# Reading the interface between a minibinder and an archaeal cupin

A proline, just past a short hydrophobic stretch of strand, is the landmark of this site on an archaeal cupin domain-containing protein. Histidines, glutamates and lysines surround it, and a 93-residue helical minibinder is modelled against them.

Target sequence: MITRAVDTKTVKVTNKITRRMVVCGQKCQIIEFVLEKGAVIPAHRHPHEQIGYVQKGKLKMLIDGQISILTQGDGYWIEPNVEHEVEVLEDSIAIDVFSPPREDFKT

Starting binder: QKLTKEDIEKIKKVIKALLDSDDDDEEKQEKNFKYMDELVEKYGLKDKFLEYYKKAGEGSKGSLKSAYIKVFIDYAMSQNKKLTYSDFTEIYI

A model of the two together, with the target as the first chain:
Amino acid sequence: MITRAVDTKTVKVTNKITRRMVVCGQKCQIIEFVLEKGAVIPAHRHPHEQIGYVQKGKLKMLIDGQISILTQGDGYWIEPNVEHEVEVLEDSIAIDVFSPPREDFKT
Amino acid sequence: QKLTKEDIEKIKKVIKALLDSDDDDEEKQEKNFKYMDELVEKYGLKDKFLEYYKKAGEGSKGSLKSAYIKVFIDYAMSQNKKLTYSDFTEIYI
């Protein structure tokens, strides 16, 4: 099954963050996050495994207490229930894969 | 000292304001930070806030936001196990 970008829904999470569910399979889900400079994703955790990469921009990520600065092409792996937070240092686009799919991101 | 129900509801509103706020509105940001700082003093959370701020990399409004938000979510959830991250923010990424 093919999903066309024009048929996807962009959801406003905050004034500085939107998400778009690109495609959702039975076990994996791809989400595009558009992140304005100055956005903060506060410390939290979830049971879903998350991997992703920075398609554009610059992020400061704190994963399990370790700070990394990520730019275009850099990837990250967040194991289930690992605490993480993000500060958006430049206007950015992140592509994230969740397994299992995030039910809260299907709407 | 336990967070009151009133303080929990105010904290939720201030977290939303910090995460949605336009960085250009410095007066509004200062009011929100001042309120969070008053609560830090009221509940004896200064040492924990400074620890989180240092771990977040110090020196930016983003680090301040993350440290204030984390210290209060962690404190609230430690006192009431019915509370979750989604009670405080829609940013659950």

All structures and outcomes here are computed rather than measured, so real binding may differ. Each step mutates the reference, meaning the best design so far. Target residues are labelled as such, and all others belong to the binder.

## Helices 1, 3 and 4

Step 1 combines Asp7Glu, Asp20Asn, Ala56Arg and Ser66Ala, and predicted affinity rises. Asn20 in helix 1 keeps the backbone hydrogen bonds with target Asn15 and adds packing on target Thr14. Arg56 in helix 3 reaches target Leu62 and forms a salt bridge with target Glu85, while Ala66 in helix 4 packs on that glutamate where serine hydrogen-bonded to it. Position 7 has no steady contact either way. The credit cannot be divided, and all four carry into the new reference.

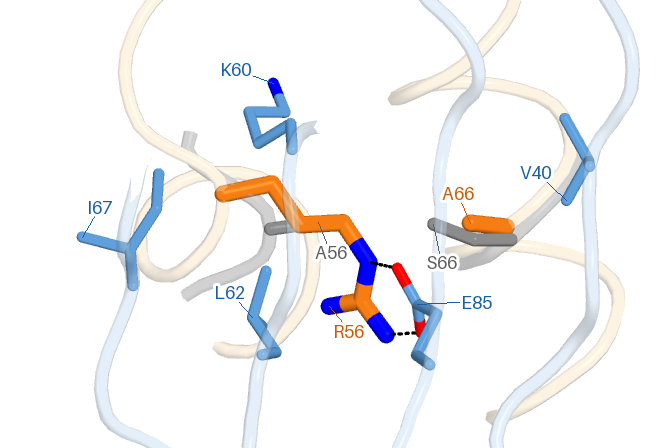
Ala56Arg and Ser66Ala near target Lys60, Leu62 and Glu85, with old side chains gray, new ones orange and target residues blue. Throughout, dashed lines are the polar contacts of just the one model drawn; some don't hold up in repeat predictions, and the text doesn't count them.

Step 2 brings Leu19Ala, Lys55Arg, Arg56Gln and Ile91Met: predicted affinity falls. Leu19 rests on target Val40 and Pro42, which alanine hardly reaches. Gln56 replaces the salt bridge with hydrogen bonds, position 55 stays peripheral, and Met91 adds contact with target Ile17. Uncovering the hydrophobic valine and proline is a plausible cost.

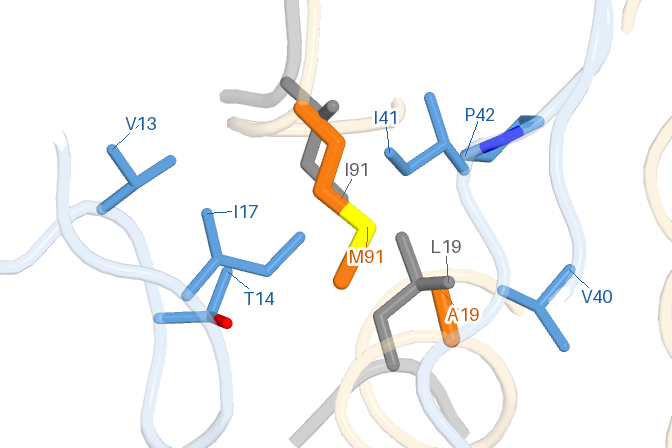
Ile91Met and Leu19Ala with target Ile17, Val40, Ile41 and Pro42.

## The C-terminal tail and the loop before helix 4

With Gly62Lys, Lys70Tyr, Ile91Leu and Ile93Asn in step 3, predicted affinity falls sharply. The complex cannot be placed reliably, so only the old contacts offer clues. Ile93 packs on target Phe33 and Ile41, a greasy setting for a polar asparagine, and tyrosine cannot reproduce the salt bridge from Lys70 to target Glu83.

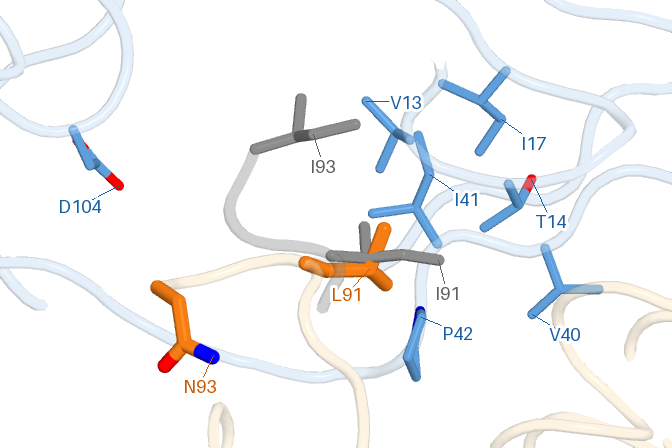
Ile93Asn and Ile91Leu, laid onto the earlier design's pose, near target Ile17, Ile41 and Pro42.

Step 4 pairs Glu58Gly with Ser60Thr, and predicted affinity rises. Thr60 keeps serine's hydrogen bond to target Glu87, while Gly58 gives up a marginal contact with target Lys60. Ser63 loses its bond to target Glu87, and Asp74 no longer sits close to the like charge of target Glu83. These contacts do not clearly explain the gain. Both mutations join the reference.

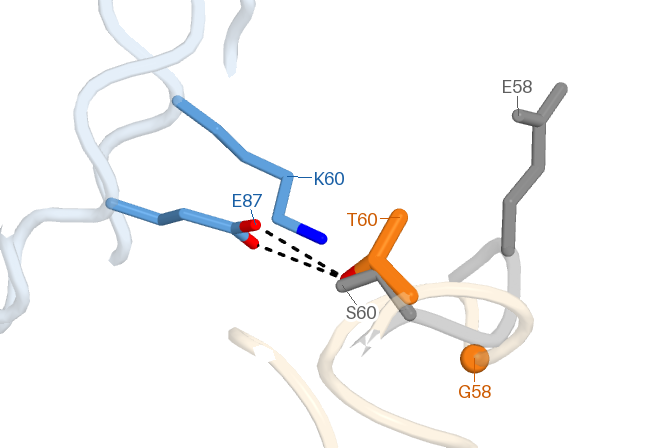
Ser60Thr and Glu58Gly beside target Lys60 and Glu87.

## Helix 4 and the target's proline

Arg56Lys, Ser63Met, Ala66Ser and Lys70Arg make up step 5, where predicted affinity falls steeply. Lys56 preserves arginine's contacts and Ser66 hydrogen-bonds to target Glu85, but Met63 can only pack against target Lys60, where serine made a hydrogen bond. Arg70 keeps the salt bridge yet leaves target Ala43. Lys65 and Tyr92 also lose packing, suggesting a wider disturbance.

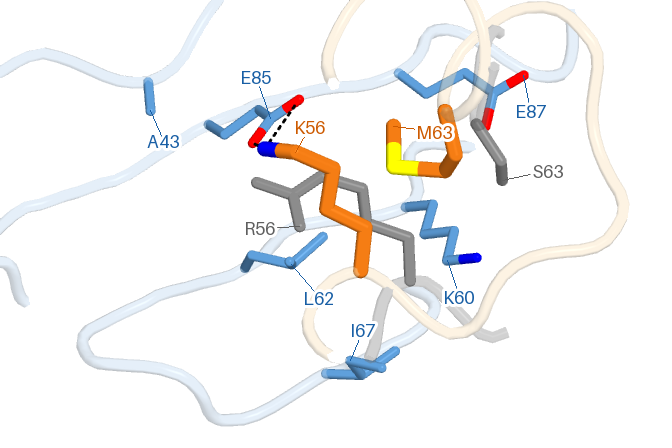
Arg56Lys and Ser63Met among target Lys60, Leu62, Glu85 and Glu87.

Step 6 tries Leu19Val and Tyr85Glu, for a fall in predicted affinity. The shorter valine holds target Pro42 but misses target Val40. At binder position 85, a ring lying on target Pro42 and His44 becomes a carboxylate that pairs with target Arg45 but approaches target Glu83. The new salt bridge apparently cannot offset the lost packing and likely repulsion.

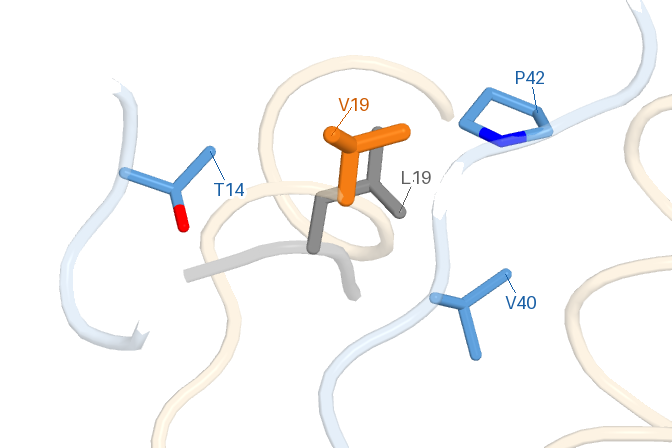
Leu19Val near target Thr14, Val40 and Pro42.

In step 7, Leu19Ile, Lys70His, Tyr85Lys and Ile93Ala send predicted affinity down a long way. Isoleucine also misses target Val40, so leucine's shape seems to matter. His70 contacts target Pro42 and Ala43, leaving the salt bridge with target Glu83 to Lys85, which lacks tyrosine's packing. Ala93 keeps its partners, including backbone bonds to target His44, His46 and His84, but offers much less hydrophobic surface.

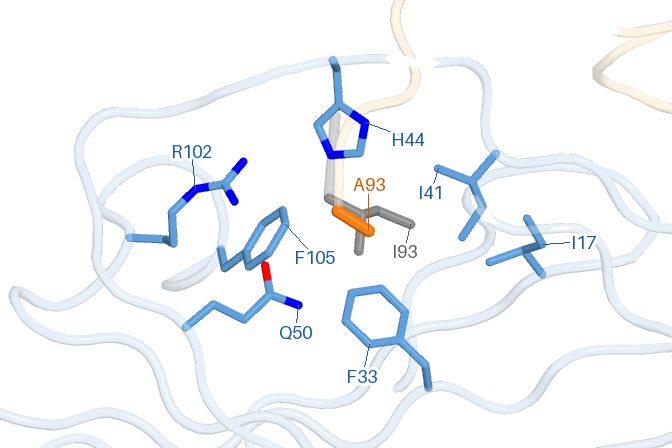
Ile93Ala with target Phe33, Ile41 and His44.

Step 8 introduces Leu19Val, Arg56Tyr and Lys65Leu. Predicted affinity falls heavily, and no dependable binding arrangement emerges. In the reference, Leu19 and Lys65 both cover target Val40, so changing them together may unsettle that patch. Tyrosine also removes the charge at position 56, but the cause remains uncertain.

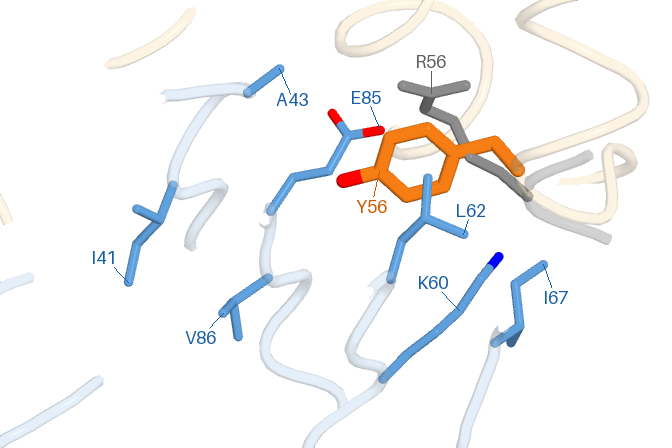
Arg56Tyr near target Lys60, Leu62 and Glu85.

## Around the target's histidines and glutamates

Arg56Ala and Tyr92Arg come together in step 9, and predicted affinity falls. Ala56 retains only the backbone bond to target Lys60. Tyr92 lies against target His44, His46 and Arg102, with a backbone bond to the last. Arginine abandons all of this for target Asp104 and Phe105, and comes near the like charge of target Arg19. This step alone cannot say which loss counts.

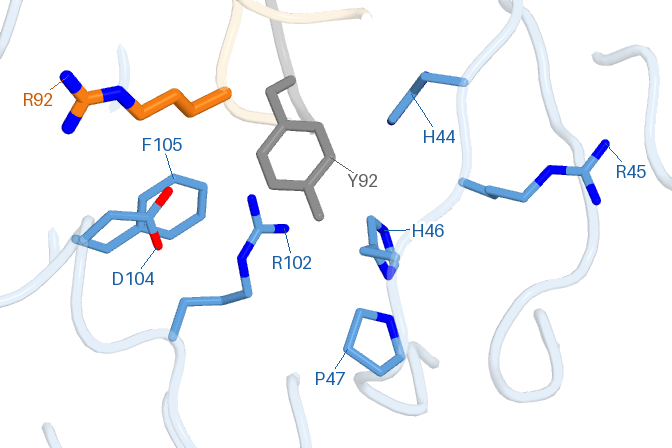
Tyr92Arg among target His44, His46, Arg102, Asp104 and Phe105.

Step 10 applies Asn20His, Arg56Lys, Lys65Trp and Lys70Tyr, and the fall in predicted affinity is large. There is no trustworthy model of the complex to inspect. Bulky rings replace the flexible lysines that lie on target Val40 and Ala43, so crowding along helix 4 is one possibility.

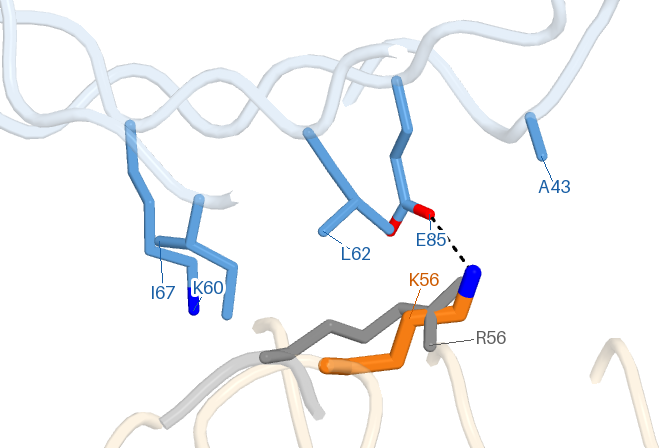
Arg56Lys near target Lys60, Leu62 and Glu85.

After Asp23Gln, Arg56Trp and Ser63Lys in step 11, predicted affinity falls markedly. Trp56 packs on target Glu85 and Glu87 but loses both the salt bridge and the backbone bond to target Lys60. Lys63 drops serine's bond to that same lysine, and Gln23 loses a faint contact with target Lys16. Thr60 lets go of target Glu87, and Leu19 and Lys65 of target Val40, as if the larger side chains shift the binder.

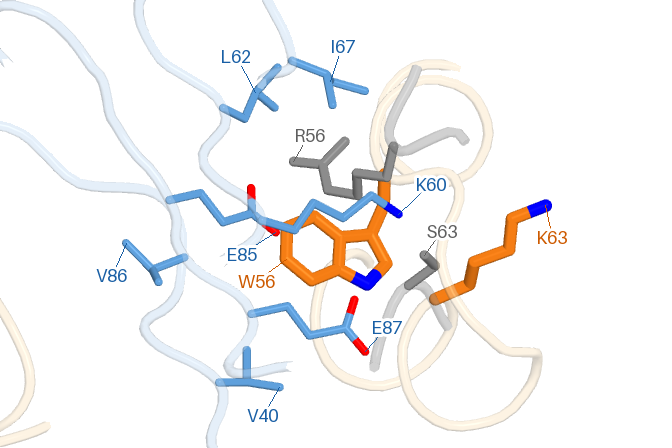
Arg56Trp and Ser63Lys near target Lys60, Glu85 and Glu87.

Step 12 makes the conservative swaps Ile69Leu and Lys70Arg, and predicted affinity falls a great deal. Leu69 still meets target Pro42, and Arg70 still pairs with target Glu83. As in step 5, however, position 70 leaves target Ala43, and Tyr92 stops packing on target His46 and Arg102. The exact shape of helix 4 may help position the tail.

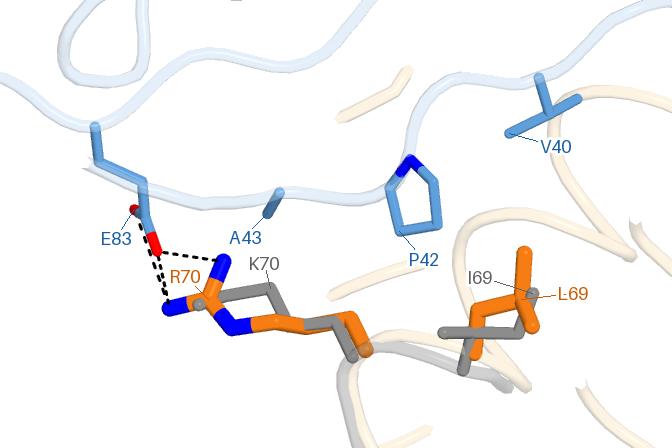
Lys70Arg and Ile69Leu with target Pro42, Ala43 and Glu83.

## The strand and loop at target Thr14 and Asn15

Step 13 restores two starting residues through Asn20Asp and Ala66Ser; predicted affinity falls. Asp20 loses packing on target Thr14 and the hydrogen bond to the backbone of target Asn15. Asparagine can donate such a bond, whereas charged aspartate cannot. Ser66 regains its bond to target Glu85 in place of packing. So Asn20, Ala66 or both contribute to the reference's predicted affinity.

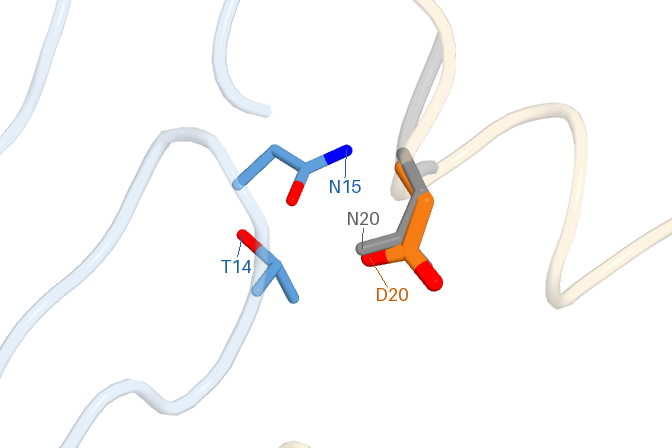
Asn20Asp beside target Thr14 and Asn15.

Step 14 groups Ser21Ala, Arg56Ala and Ile91Val, and predicted affinity rises. Ala21, like serine, only grazes target Lys16, and Ala56 gives up the salt bridge to target Glu85. Val91 withdraws from target Thr14 and Ile17 but stays on target Ile41 and Pro42, while Asn20 gains packing on target Asn15. A smaller residue may seat the tail better, though the contacts do not establish that. Arg56 is evidently dispensable here, which makes Tyr92Arg the likelier cost in step 9. This variant becomes the reference.

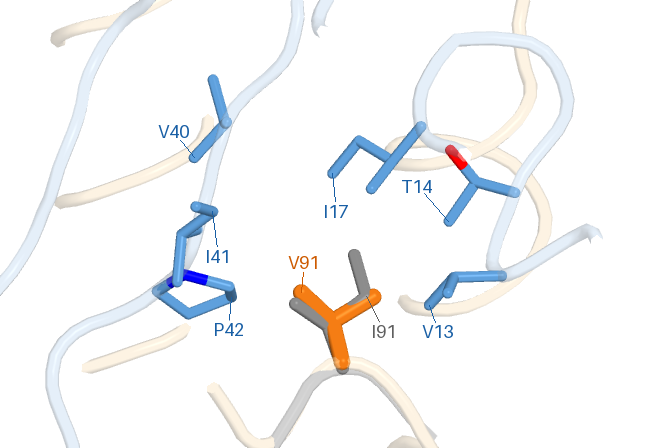
Ile91Val with target Thr14, Ile17, Ile41 and Pro42.

## The tail and the end of helix 3

Asn20Asp, Ala56Glu and Tyr92Arg form step 15, which brings a steep fall in predicted affinity. Asp20 keeps its hydrogen bonds this time but leaves target Thr14. Each of the other two gains a salt bridge alongside a like charge: Glu56 pairs with target Lys60 near target Glu85, and Arg92 with target Asp104 near target Arg102. Such mixed surroundings may cancel the benefit, and the ring on the target histidines is gone again.

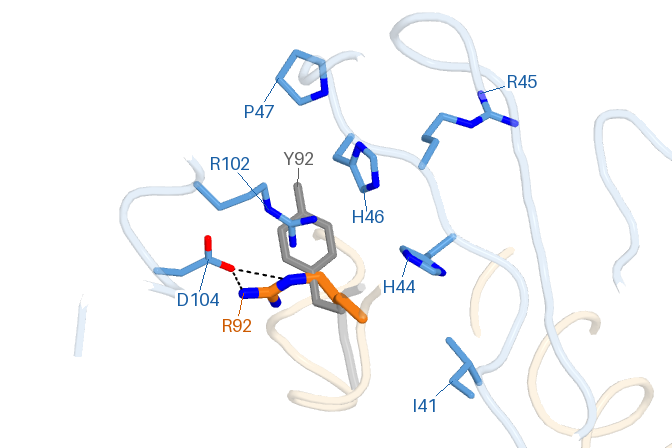
Tyr92Arg near target His44, His46, Arg102 and Asp104.

Step 16 carries Lys55Tyr, Ala56Leu, Lys70Asn and Tyr92Leu. Predicted affinity falls far below the reference. Tyr55 gains contacts with target Leu62 and Gly65, and Leu56 packs on target Glu85 as Ala66 leaves it. Asn70 hydrogen-bonds to target Ala43 and Glu85 but forfeits the salt bridge, while Leu92 packs only on target His44. The new contacts seem poor substitutes for the old.

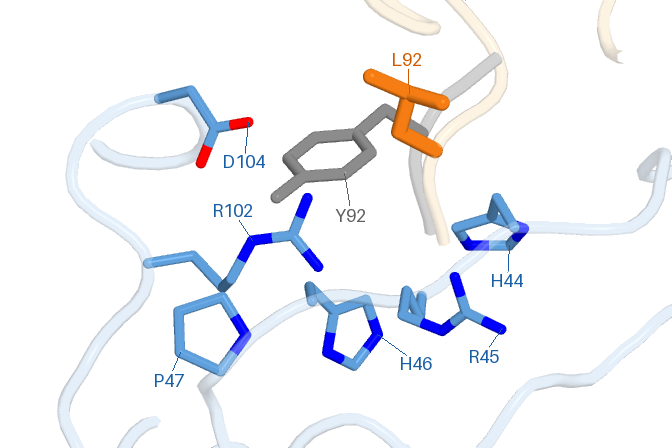
Tyr92Leu with target His44, His46 and Arg102.

With Lys55Arg, Thr60Ile, Gly62Ala and Tyr92Phe in step 17, predicted affinity falls substantially. Arg55 gains salt bridges to target Glu83 and Glu85. Ile60 has no hydroxyl for target Glu87, Ala62 now presses against that glutamate, and Ser63 loses target Lys60. Phe92 stays on target His44 but no longer packs on target His46 or Arg102, hinting that tyrosine offers more than its ring.

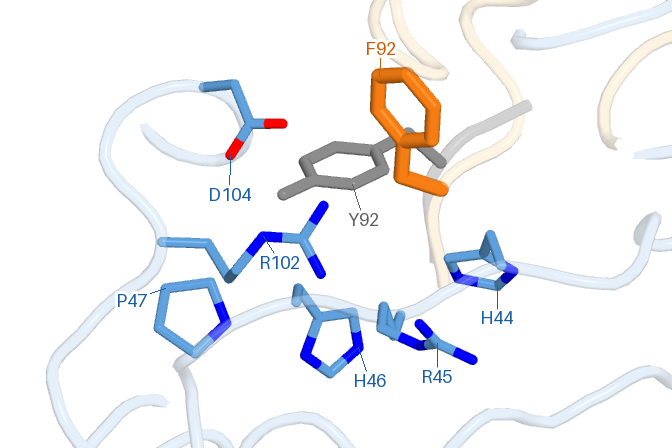
Tyr92Phe with target His44, His46 and Arg102.

Step 18 couples Ser63Asn with Val91Leu, and predicted affinity falls. Asn63 preserves the hydrogen bond to target Lys60, and Leu91 extends to target Val13 and Thr14. Meanwhile Lys65 comes off target Val40 and Tyr92 off target His44, so the extra bulk may displace other contacts.

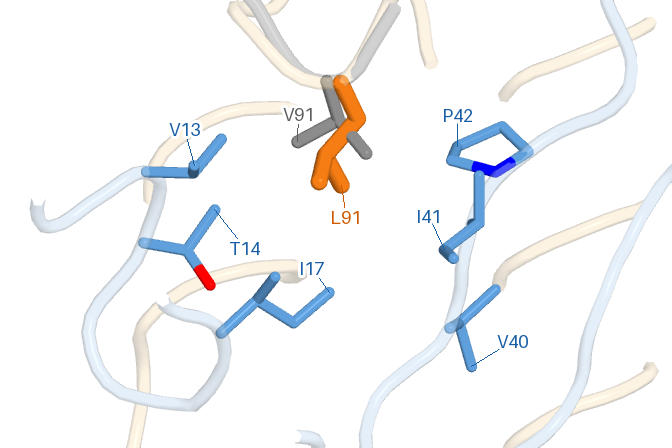
Val91Leu near target Val13, Thr14, Ile41 and Pro42.

Step 19 tests Gly57Glu and Ile69Leu, giving a large fall in predicted affinity. Glu57 packs on target Ile67 and Leu69 remains on target Pro42, but Ser63 loses target Lys60 and Tyr85 slips off the proline. The loop may need glycine's flexibility, or position 69 may need isoleucine's shape, as step 12 also suggests.

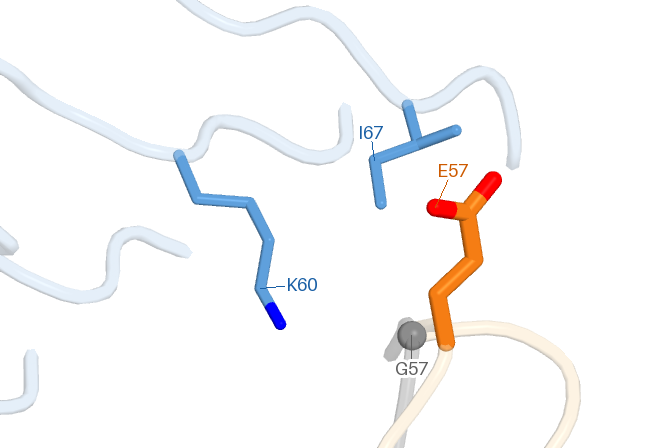
Gly57Glu beside target Lys60 and Ile67.

## The whole interface

The best design comes from step 14, with a confidently modelled interface and predicted affinity far above the start. It carries Asp7Glu, Asp20Asn, Ser21Ala, Glu58Gly, Ser60Thr, Ser66Ala and Ile91Val, with position 56 back at alanine.

Final binder: QKLTKEEIEKIKKVIKALLNADDDDEEKQEKNFKYMDELVEKYGLKDKFLEYYKKAGGGTKGSLKAAYIKVFIDYAMSQNKKLTYSDFTEVYI

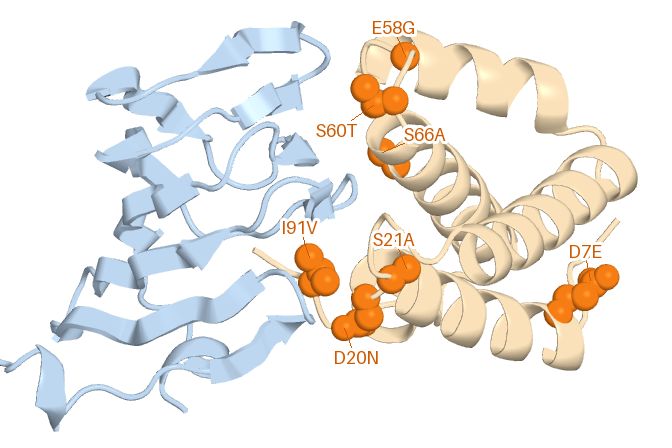
The final complex, with the target pale blue, the binder pale orange and side chains that differ from the start as orange spheres.

Because every step changes several residues, preferences at single positions are inferences. The predictions favor closely fitted hydrophobic cover over target Val40, Ile41 and Pro42, supplied by Leu19, Ile69, Tyr85, a compact Val91 and the aliphatic stem of Lys65. In the tail, they favor tyrosine at 92 against target His44, His46 and Arg102, and isoleucine at 93 on target Phe33 and Ile41, with its backbone bonded to the histidines.

On the polar rim, they favor a neutral amide at 20 for target Asn15, small hydroxyl residues at 60 and 63 for target Glu87 and Lys60, and alanine at 66. Lysine at 70 both packs on target Ala43 and pairs with target Glu83. Position 56 needs no more than alanine and its backbone bond.

The changes to avoid, by these predictions, are added bulk along helix 4, shorter or differently branched residues at 19, and even look-alike swaps at 69, 70 and 92. Above all, the models disfavor trading well-fitted packing for a new salt bridge where a like charge sits next door.